# Side-chain replacements in a nanobody against a Clostridiaceae HEAT repeat protein

The binder, a nanobody, covered a largely helical surface of a HEAT repeat domain-containing protein from Clostridiaceae. That surface combined charged and polar side chains with a hydrophobic patch and adjoining loops. All structures and binding changes described here came from computation, not laboratory measurement.

Target sequence: MAKERSPQSDLNKNLESMLSNAKLRHFVRWFTDGQDESKWEQLSNNYFNNISLDKARELYLEKKDVQDAILYVTKFQKDLNLVKIYNSMMKKAMEGDTNAANWIIKFSESDFFDDKEDKLKKLTSRLKLNFEDNDNE

Starting nanobody: QVQLVESGGGLVQPGGSLRLSCAASGSDISDFDVGWYRQAPGEQRESVASMSTNGKTDYADSVKGRFTISRDNAKNTVALQMNSLKPEDTAVYYCHADKNEFWDFNNYWGQGTQVTVSS

Predicted starting complex, target first:
């Protein structure tokens, strides 16, 4: 049975075709997901033969395929990350955090909620992406 | 949930050959990047060979031309053909499966099989 199509499925296929080595997706994920240096040692042990982070940056950031993948993932994540930030700030605002409440008010004045066709429609109506999977990361 | 079981390790003389096999259960291995890693006593674990879901392979420089990774999706198995074995290939060899999903960080390891290359 063919797998149900989703934005995550398209992301995986596109990354596989972009990257010269499938292991590089783990560097791209680490880079685009906040570059948490405390996680590098385990990541390197699993996928990069325990090279240092400085060495990985030297080897991989200048590669065209890695640069293209980082940009692609960043663009893919833009609206989803804004939704995650919005939900986090709304939760804090409902708990009484006035900085979060002010952020929510200011963000509601932006054009994010204007229906610019690709934002929330892409995340909710076109793709059967599991919000729980995205939120669990 | 994926379970990986390696087999085919053993004692072999230098210049000999071994074929390692890894049987997967609990999921269809065709959805996974698969690989073989090894760890010698006192050393860190290192990648030996890998194969992506689209069949693209990568090998450590120390084993290129001597080792060949393959998979059999019908049998749900992964294999490593090891030729021209050297004493420095002595290690515990581990099968590894990594789901080909950008947001899923889960990976699975076998228990390992010992390969010893000695006269």
């Amino acid at each position: 049975m063919a797998k149900e199509r989703s934005p995550q499925s398209d992301l995986n296929k596109n990354l596989e075709s972009m990257l010269s080595n499938a292991k590089l997706r783990h560097f791209v994920r680490w880079f685009t997901d906040g570059q948490d240096e405390s996680k590098w040692e385990q990541l390197s042990n699993n996928y990069f033969n325990n090279i240092s982070l400085d060495k990985a940056r030297e080897l991989y950031l200048e590669k065209k395929d890695v640069q293209d993948a980082i940009l692609y993932v960043t663009k893919f994540q833009k609206d989803l990350n804004l939704v995650k930030i919005y939900n986090s700030m709304m939760k804090k605002a409902m708990e009484g955090d006035t900085n979060a409440a002010n952020w929510i008010i200011k963000f509601s004045e932006s054009d994010f909620f204007d229906d610019k066709e690709d934002k929330l429609k892409k995340l909710t109506s076109r793709l059967k992406l599991n919000f729980e999977d995205n939120d669990n990361e | 949930q994926v379970q990986l079981v390696e087999s085919g390790g053993g004692l072999v003389q230098p210049g000999g050959s071994l074929r390692l096999s890894c049987a997967a259960s609990g999921s269809d291995i065709s959805d996974f990047d698969v690989g073989w890693y090894r760890q010698a006593p006192g050393e860190q674990r290192e990648s030996v060979a890998s194969m992506s879901t689209n069949g693209k392979t990568d090998y450590a420089d120390s084993v290129k031309g001597r080792f060949t990774i393959s998979r059999d999706n019908a049998k749900n198995t992964v294999a490593l053909q090891m030729n021209s074995l050297k004493p420095e290939d002595t290690a515990v060899y581990y099968c590894h499966a990594d789901k080909n999903e950008f947001w899923d960080f889960n990976n699975y390891w076998g228990q390992g099989t010992q390969v010893t290359v000695s006269s």

Residues were numbered sequentially along each chain, not by an antibody scheme. Each mutant was compared with the parent sequence, meaning the best design up to that point.

## D58S + N100K

The D58S + N100K mutant showed poorer predicted binding. In the parent, CDR2 Asp58 had hydrogen-bonded to target Asn21, and CDR3 Asn100 to target Asn12 and Glu16. The mutant could not be placed reliably, so neither replacement could be singled out.

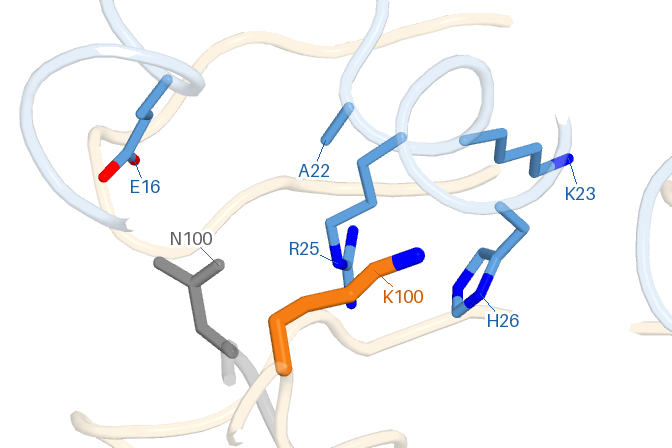
N100K overlaid on the parent's pose near target Glu16, Arg25 and His26, with the old side chain gray, the new one orange and target residues blue. Each close-up shows one of several predicted models, with close polar atoms joined by dashes; the description keeps to bonds found in a majority of the models.

## S52Y

With S52Y introduced, predicted affinity fell. CDR2 Ser52 had only grazed target Glu16 and Ala22. The tyrosine mutant had no dependable binding geometry, suggesting too little room for a ring.

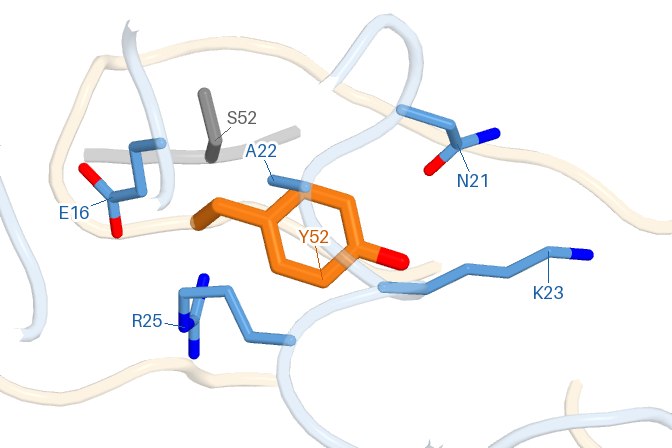
S52Y with target Glu16, Ala22 and Arg25.

## D33V + S52A

With the parent as the baseline, D33V + S52A raised predicted affinity. CDR1 position 33 traded a salt bridge with target Arg25 for nonpolar contact with target Ala22, while Ala52 settled against target Glu16. Binder Thr53 gained contacts with that glutamate and binder Lys56 bonded to the target's Ser17 backbone, although framework Ser47 lost its bond to target Lys23. Small nonpolar groups may have seated CDR2 more closely. Both replacements were carried forward.

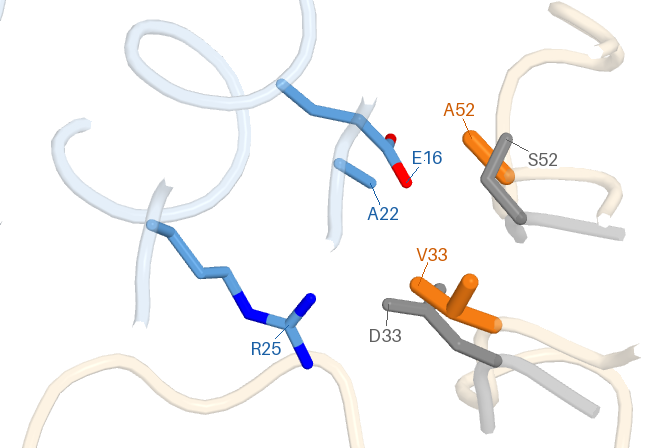
D33V + S52A with target Glu16, Ala22 and Arg25.

## V33K + T53Y

For V33K + T53Y, predicted affinity worsened greatly. Binder Val33 had rested on target Ala22, and binder Thr53 had gripped target Glu16 through backbone and side chain. The mutant's placement was uncertain; lysine near target Arg25, the bulk of tyrosine, or both could have been responsible.

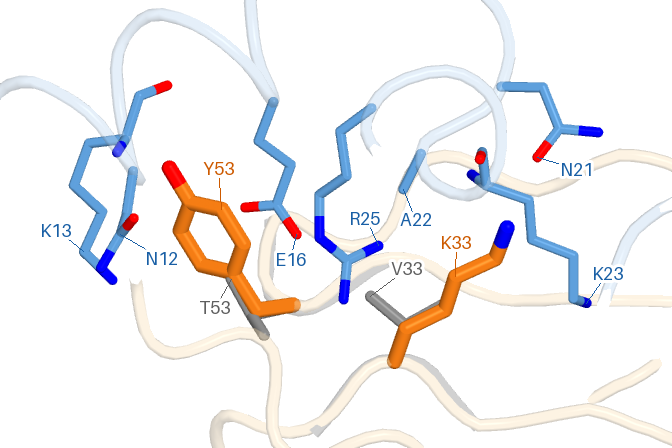
V33K + T53Y overlaid on the parent's pose near target Glu16, Ala22 and Arg25.

## E101R + F105R

Judged against the parent, the modelled hold of E101R + F105R was far looser. In CDR3, Glu101 had hydrogen-bonded to target Gln8 and Asn12, and Phe105 had lain against target Arg29, Leu43 and Tyr47. No trustworthy complex emerged. Added positive charge near target Arg29 was one possible cause.

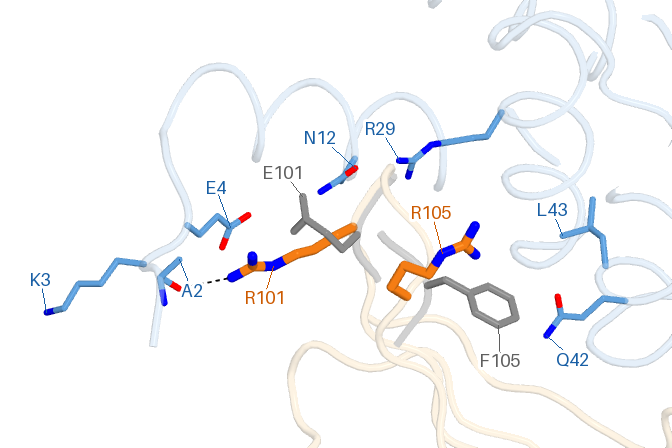
E101R + F105R with target Asn12, Arg29 and Leu43.

## H96Y + D98W

The H96Y + D98W mutant showed much poorer predicted binding. Both original CDR3 residues had touched target Tyr47, and Asp98 had also formed a salt bridge with target Arg25 and a hydrogen bond with target His26. The mutant's pose was unresolved, plausibly because larger rings crowded a site suited to a carboxylate.

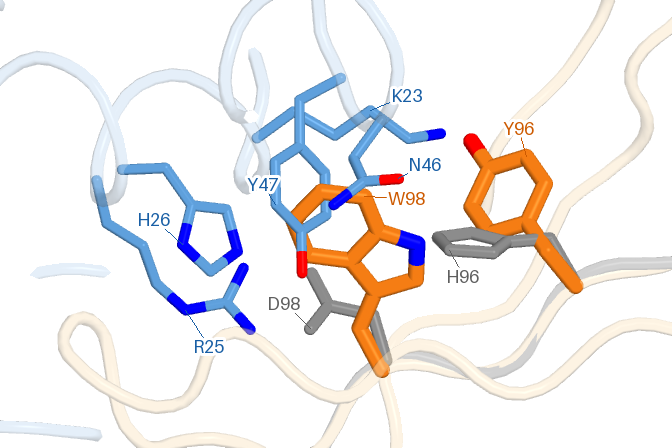
H96Y + D98W overlaid on the parent's pose near target Arg25, His26 and Tyr47.

## K99L

With K99L introduced, computed affinity rose. CDR3 position 99 hydrogen-bonded to target Arg25 through its backbone both before and after, so the contacts did not explain the gain. Removing a positive charge near an arginine-bearing surface may have helped. Leu99 joined the parent sequence.

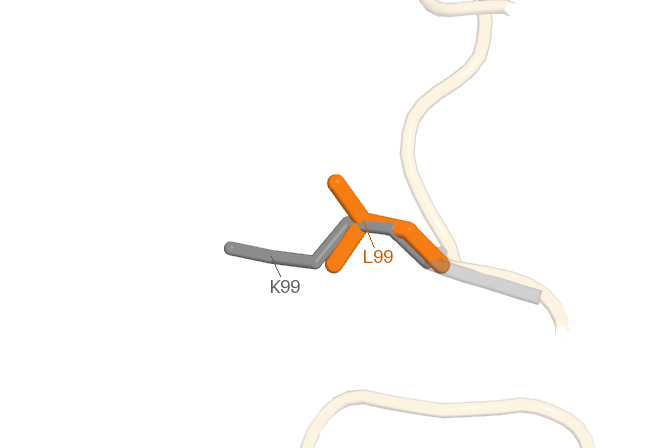
K99L, with no target residue close enough to be drawn.

## T53S + D58G

Relative to the new parent, T53S + D58G sharply lowered predicted affinity, and no reliable pose was found. Serine lacked the methyl group of binder Thr53, which had nestled against target Glu16, and glycine removed the side chain that had bonded to target Asn21. Either loss could have loosened CDR2.

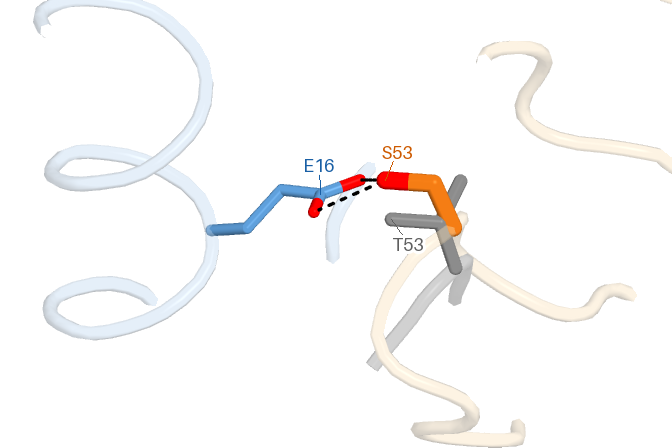
T53S with target Glu16.

## E101R + F105G

Predicted affinity improved with E101R + F105G. Binder position 101 went from hydrogen-bonding with target Asn12 to merely brushing it. Phe105 had contacted target Asn46 and Tyr47 in this parent, whereas Gly105 made no persistent contact. Binder Asn100, however, gained a hydrogen bond to target Arg25, perhaps because glycine let CDR3 rearrange. Both replacements were kept. As E101R was common to this mutant and E101R + F105R, the earlier loss appeared to depend on Arg105.

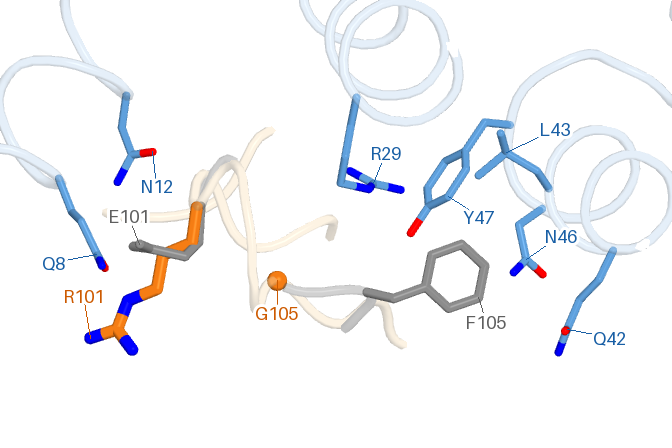
E101R + F105G with target Asn12, Asn46 and Tyr47.

## D98S + F102L

Against the updated parent, the predicted hold of D98S + F102L was far looser, and its pose was uncertain. Serine could not reproduce the salt bridge from binder Asp98 to target Arg25. Leucine probably filled less of the patch where binder Phe102 had met target Leu11, Leu15, Val28 and Val73. The two effects were not separated.

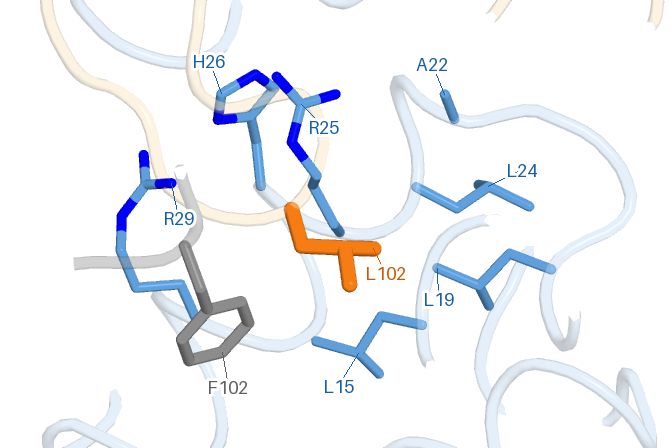
F102L overlaid on the parent's pose near target Leu15, Arg25 and Arg29.

## L99V + R101T

The L99V + R101T mutant showed much poorer predicted binding. Binder Val99 retained the backbone bond to target Arg25, and Thr101 formed another in place of the light touch of Arg101 on target Asn12. Binder Asn100 lost its bond to target Arg25. This exchange hardly explained so large a drop, though the new β-branched residues may have strained the loop.

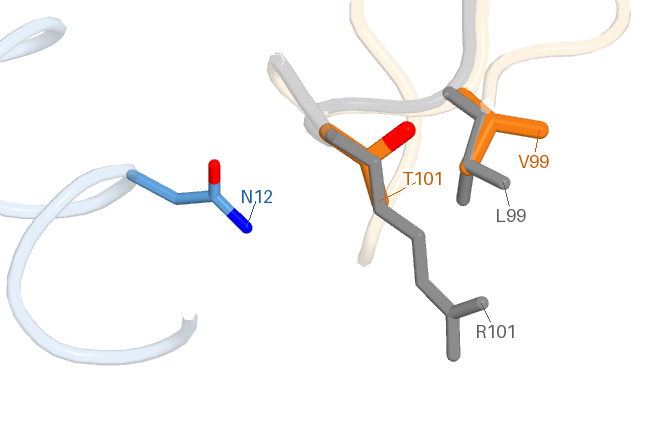
L99V + R101T with target Asn12.

## T53Y

With T53Y introduced alone, predicted affinity fell steeply. The close, hydrogen-bonded fit of binder Thr53 against target Glu16 gave way to an ill-defined complex. Tyrosine was therefore damaging even without V33K, presumably because its ring could not reproduce that compact arrangement.

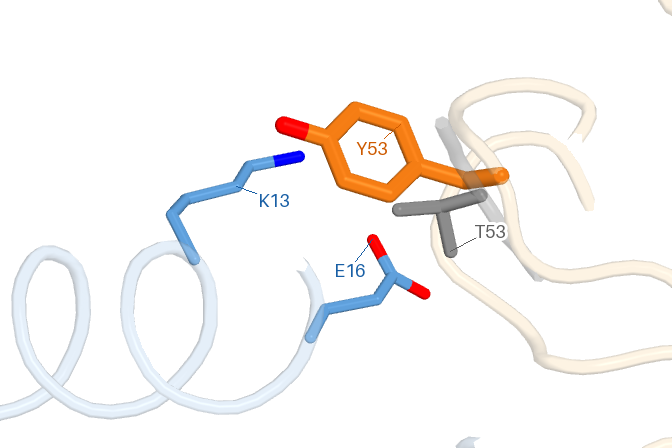
T53Y overlaid on the parent's pose near target Lys13 and Glu16.

## V33Y + K56Y

Compared with the parent, V33Y + K56Y greatly lowered predicted affinity and left the binder without a dependable placement. Tyrosine may have been too large where binder Val33 had met target Ala22. In CDR2, it removed Lys56, whose amine suited the backbone carbonyls of target Glu16, Ser17 and Leu19.

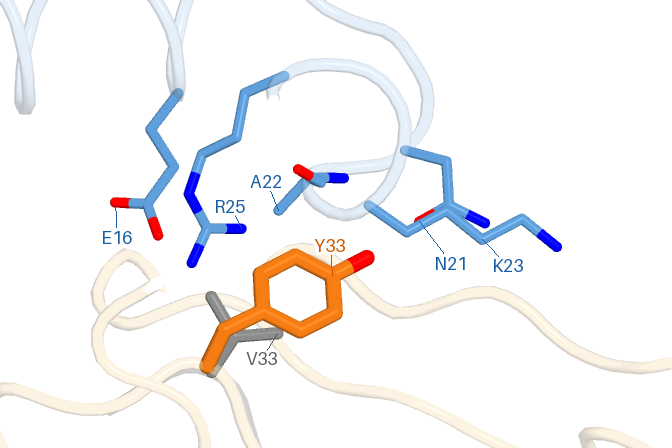
V33Y overlaid on the parent's pose near target Glu16, Ala22 and Arg25.

## T53D

For T53D, predicted affinity worsened markedly. Where threonine had hydrogen-bonded to target Glu16, aspartate placed a like charge beside it. Binder Ala52 also lost contact with that glutamate, and binder Lys56 lost its bond to target Ser17, consistent with repulsion displacing CDR2.

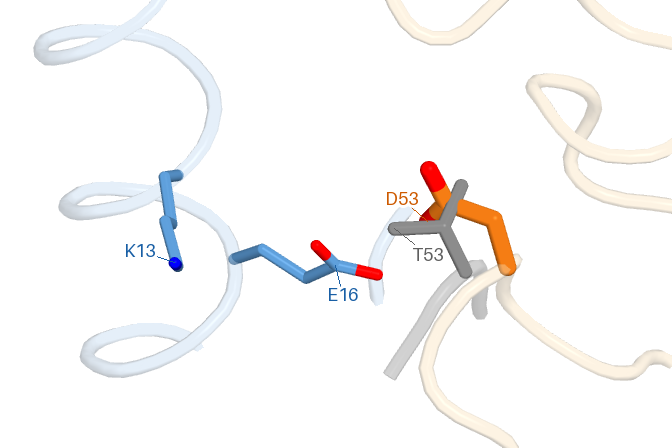
T53D with target Lys13 and Glu16.

## K56N + D98L

Judged against the parent, the computed hold of K56N + D98L was far looser, with no credible pose. Asparagine lacked the reach and charge with which binder Lys56 had engaged the target backbone. Leucine could not replace the polar bonds from binder Asp98 to target Arg25 and His26. Either change might have sufficed.

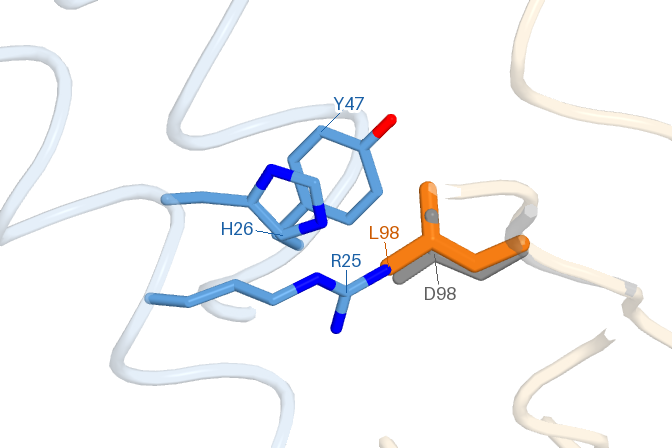
D98L overlaid on the parent's pose near target Arg25, His26 and Tyr47.

## T53D + D58P

The T53D + D58P mutant showed much poorer predicted binding and could not be positioned with confidence. It combined the aspartate already disfavored beside target Glu16 with a proline unable to make the hydrogen bond from binder Asp58 to target Asn21. The proline's own cost remained unknown.

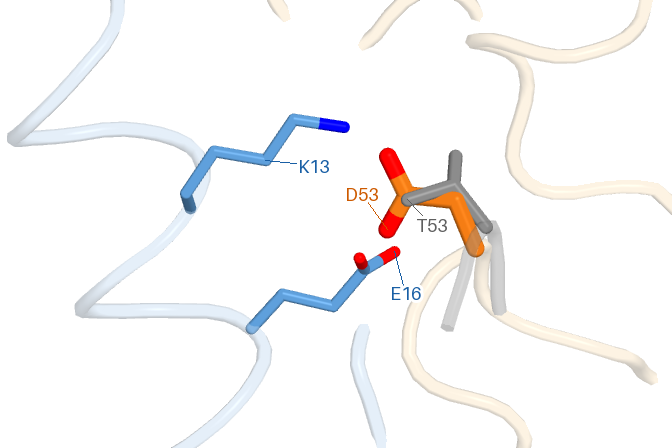
T53D overlaid on the parent's pose near target Lys13 and Glu16.

## F32Y + D104G

With F32Y + D104G introduced, predicted affinity rose. Neither CDR1 position 32 nor CDR3 position 104 made lasting contact with the target, before or after. Binder Trp103, however, gained hydrogen bonds to target Gln8 and target Asp33. The adjacent glycine may have freed the tryptophan to settle, although a contribution from Tyr32 could not be excluded. Both replacements were retained.

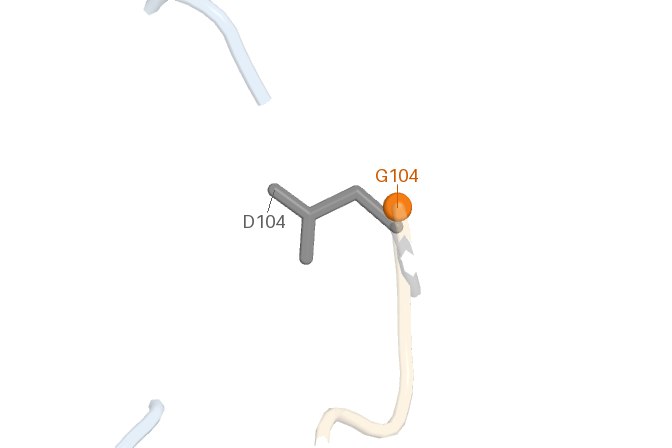
D104G, with no target residue close enough to be drawn.

## The final design and the target's preferences

The best design carried F32Y + D33V + S52A + K99L + E101R + D104G + F105G. Its interface was modelled with confidence, and its predicted binding was far better than that of the starting nanobody.

Final sequence: QVQLVESGGGLVQPGGSLRLSCAASGSDISDYVVGWYRQAPGEQRESVASMATNGKTDYADSVKGRFTISRDNAKNTVALQMNSLKPEDTAVYYCHADLNRFWGGNNYWGQGTQVTVSS

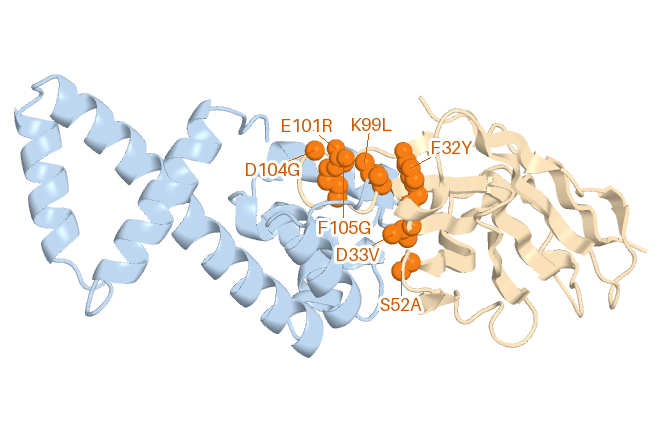
The final complex, with the target pale blue, the binder pale orange and side chains that differ from the start shown as orange spheres.

In CDR3, the predictions favored aromatic Phe102 and Trp103 on the hydrophobic patch around target Leu11 and Val73, and acidic Asp98 facing target Arg25 and His26. Binder His96 and Asn107 engaged target Tyr47, while framework residues 44, 45 and 47 met the target between Asn45 and Asn50. Leucine was preferred to lysine at binder position 99, and the best design had glycines at 104 and 105, possibly for flexibility.

Around target Glu16 and Ala22, the predictions favored small nonpolar residues at binder positions 33 and 52 and a compact, neutral hydrogen-bonding threonine at 53. They also supported keeping binder Lys56 against the target backbone and Asp58 against target Asn21. Support for most of these choices came from paired replacements or modelled contacts alone.

The clearest features to avoid were tyrosine at binder position 52 or 53 and negative charge at 53, each predicted to weaken binding on its own. Mutants with large residues at 33, arginine at 105, or a replacement of Lys56, Asp58, Asp98 or Phe102 were also disfavored, though always alongside a second change.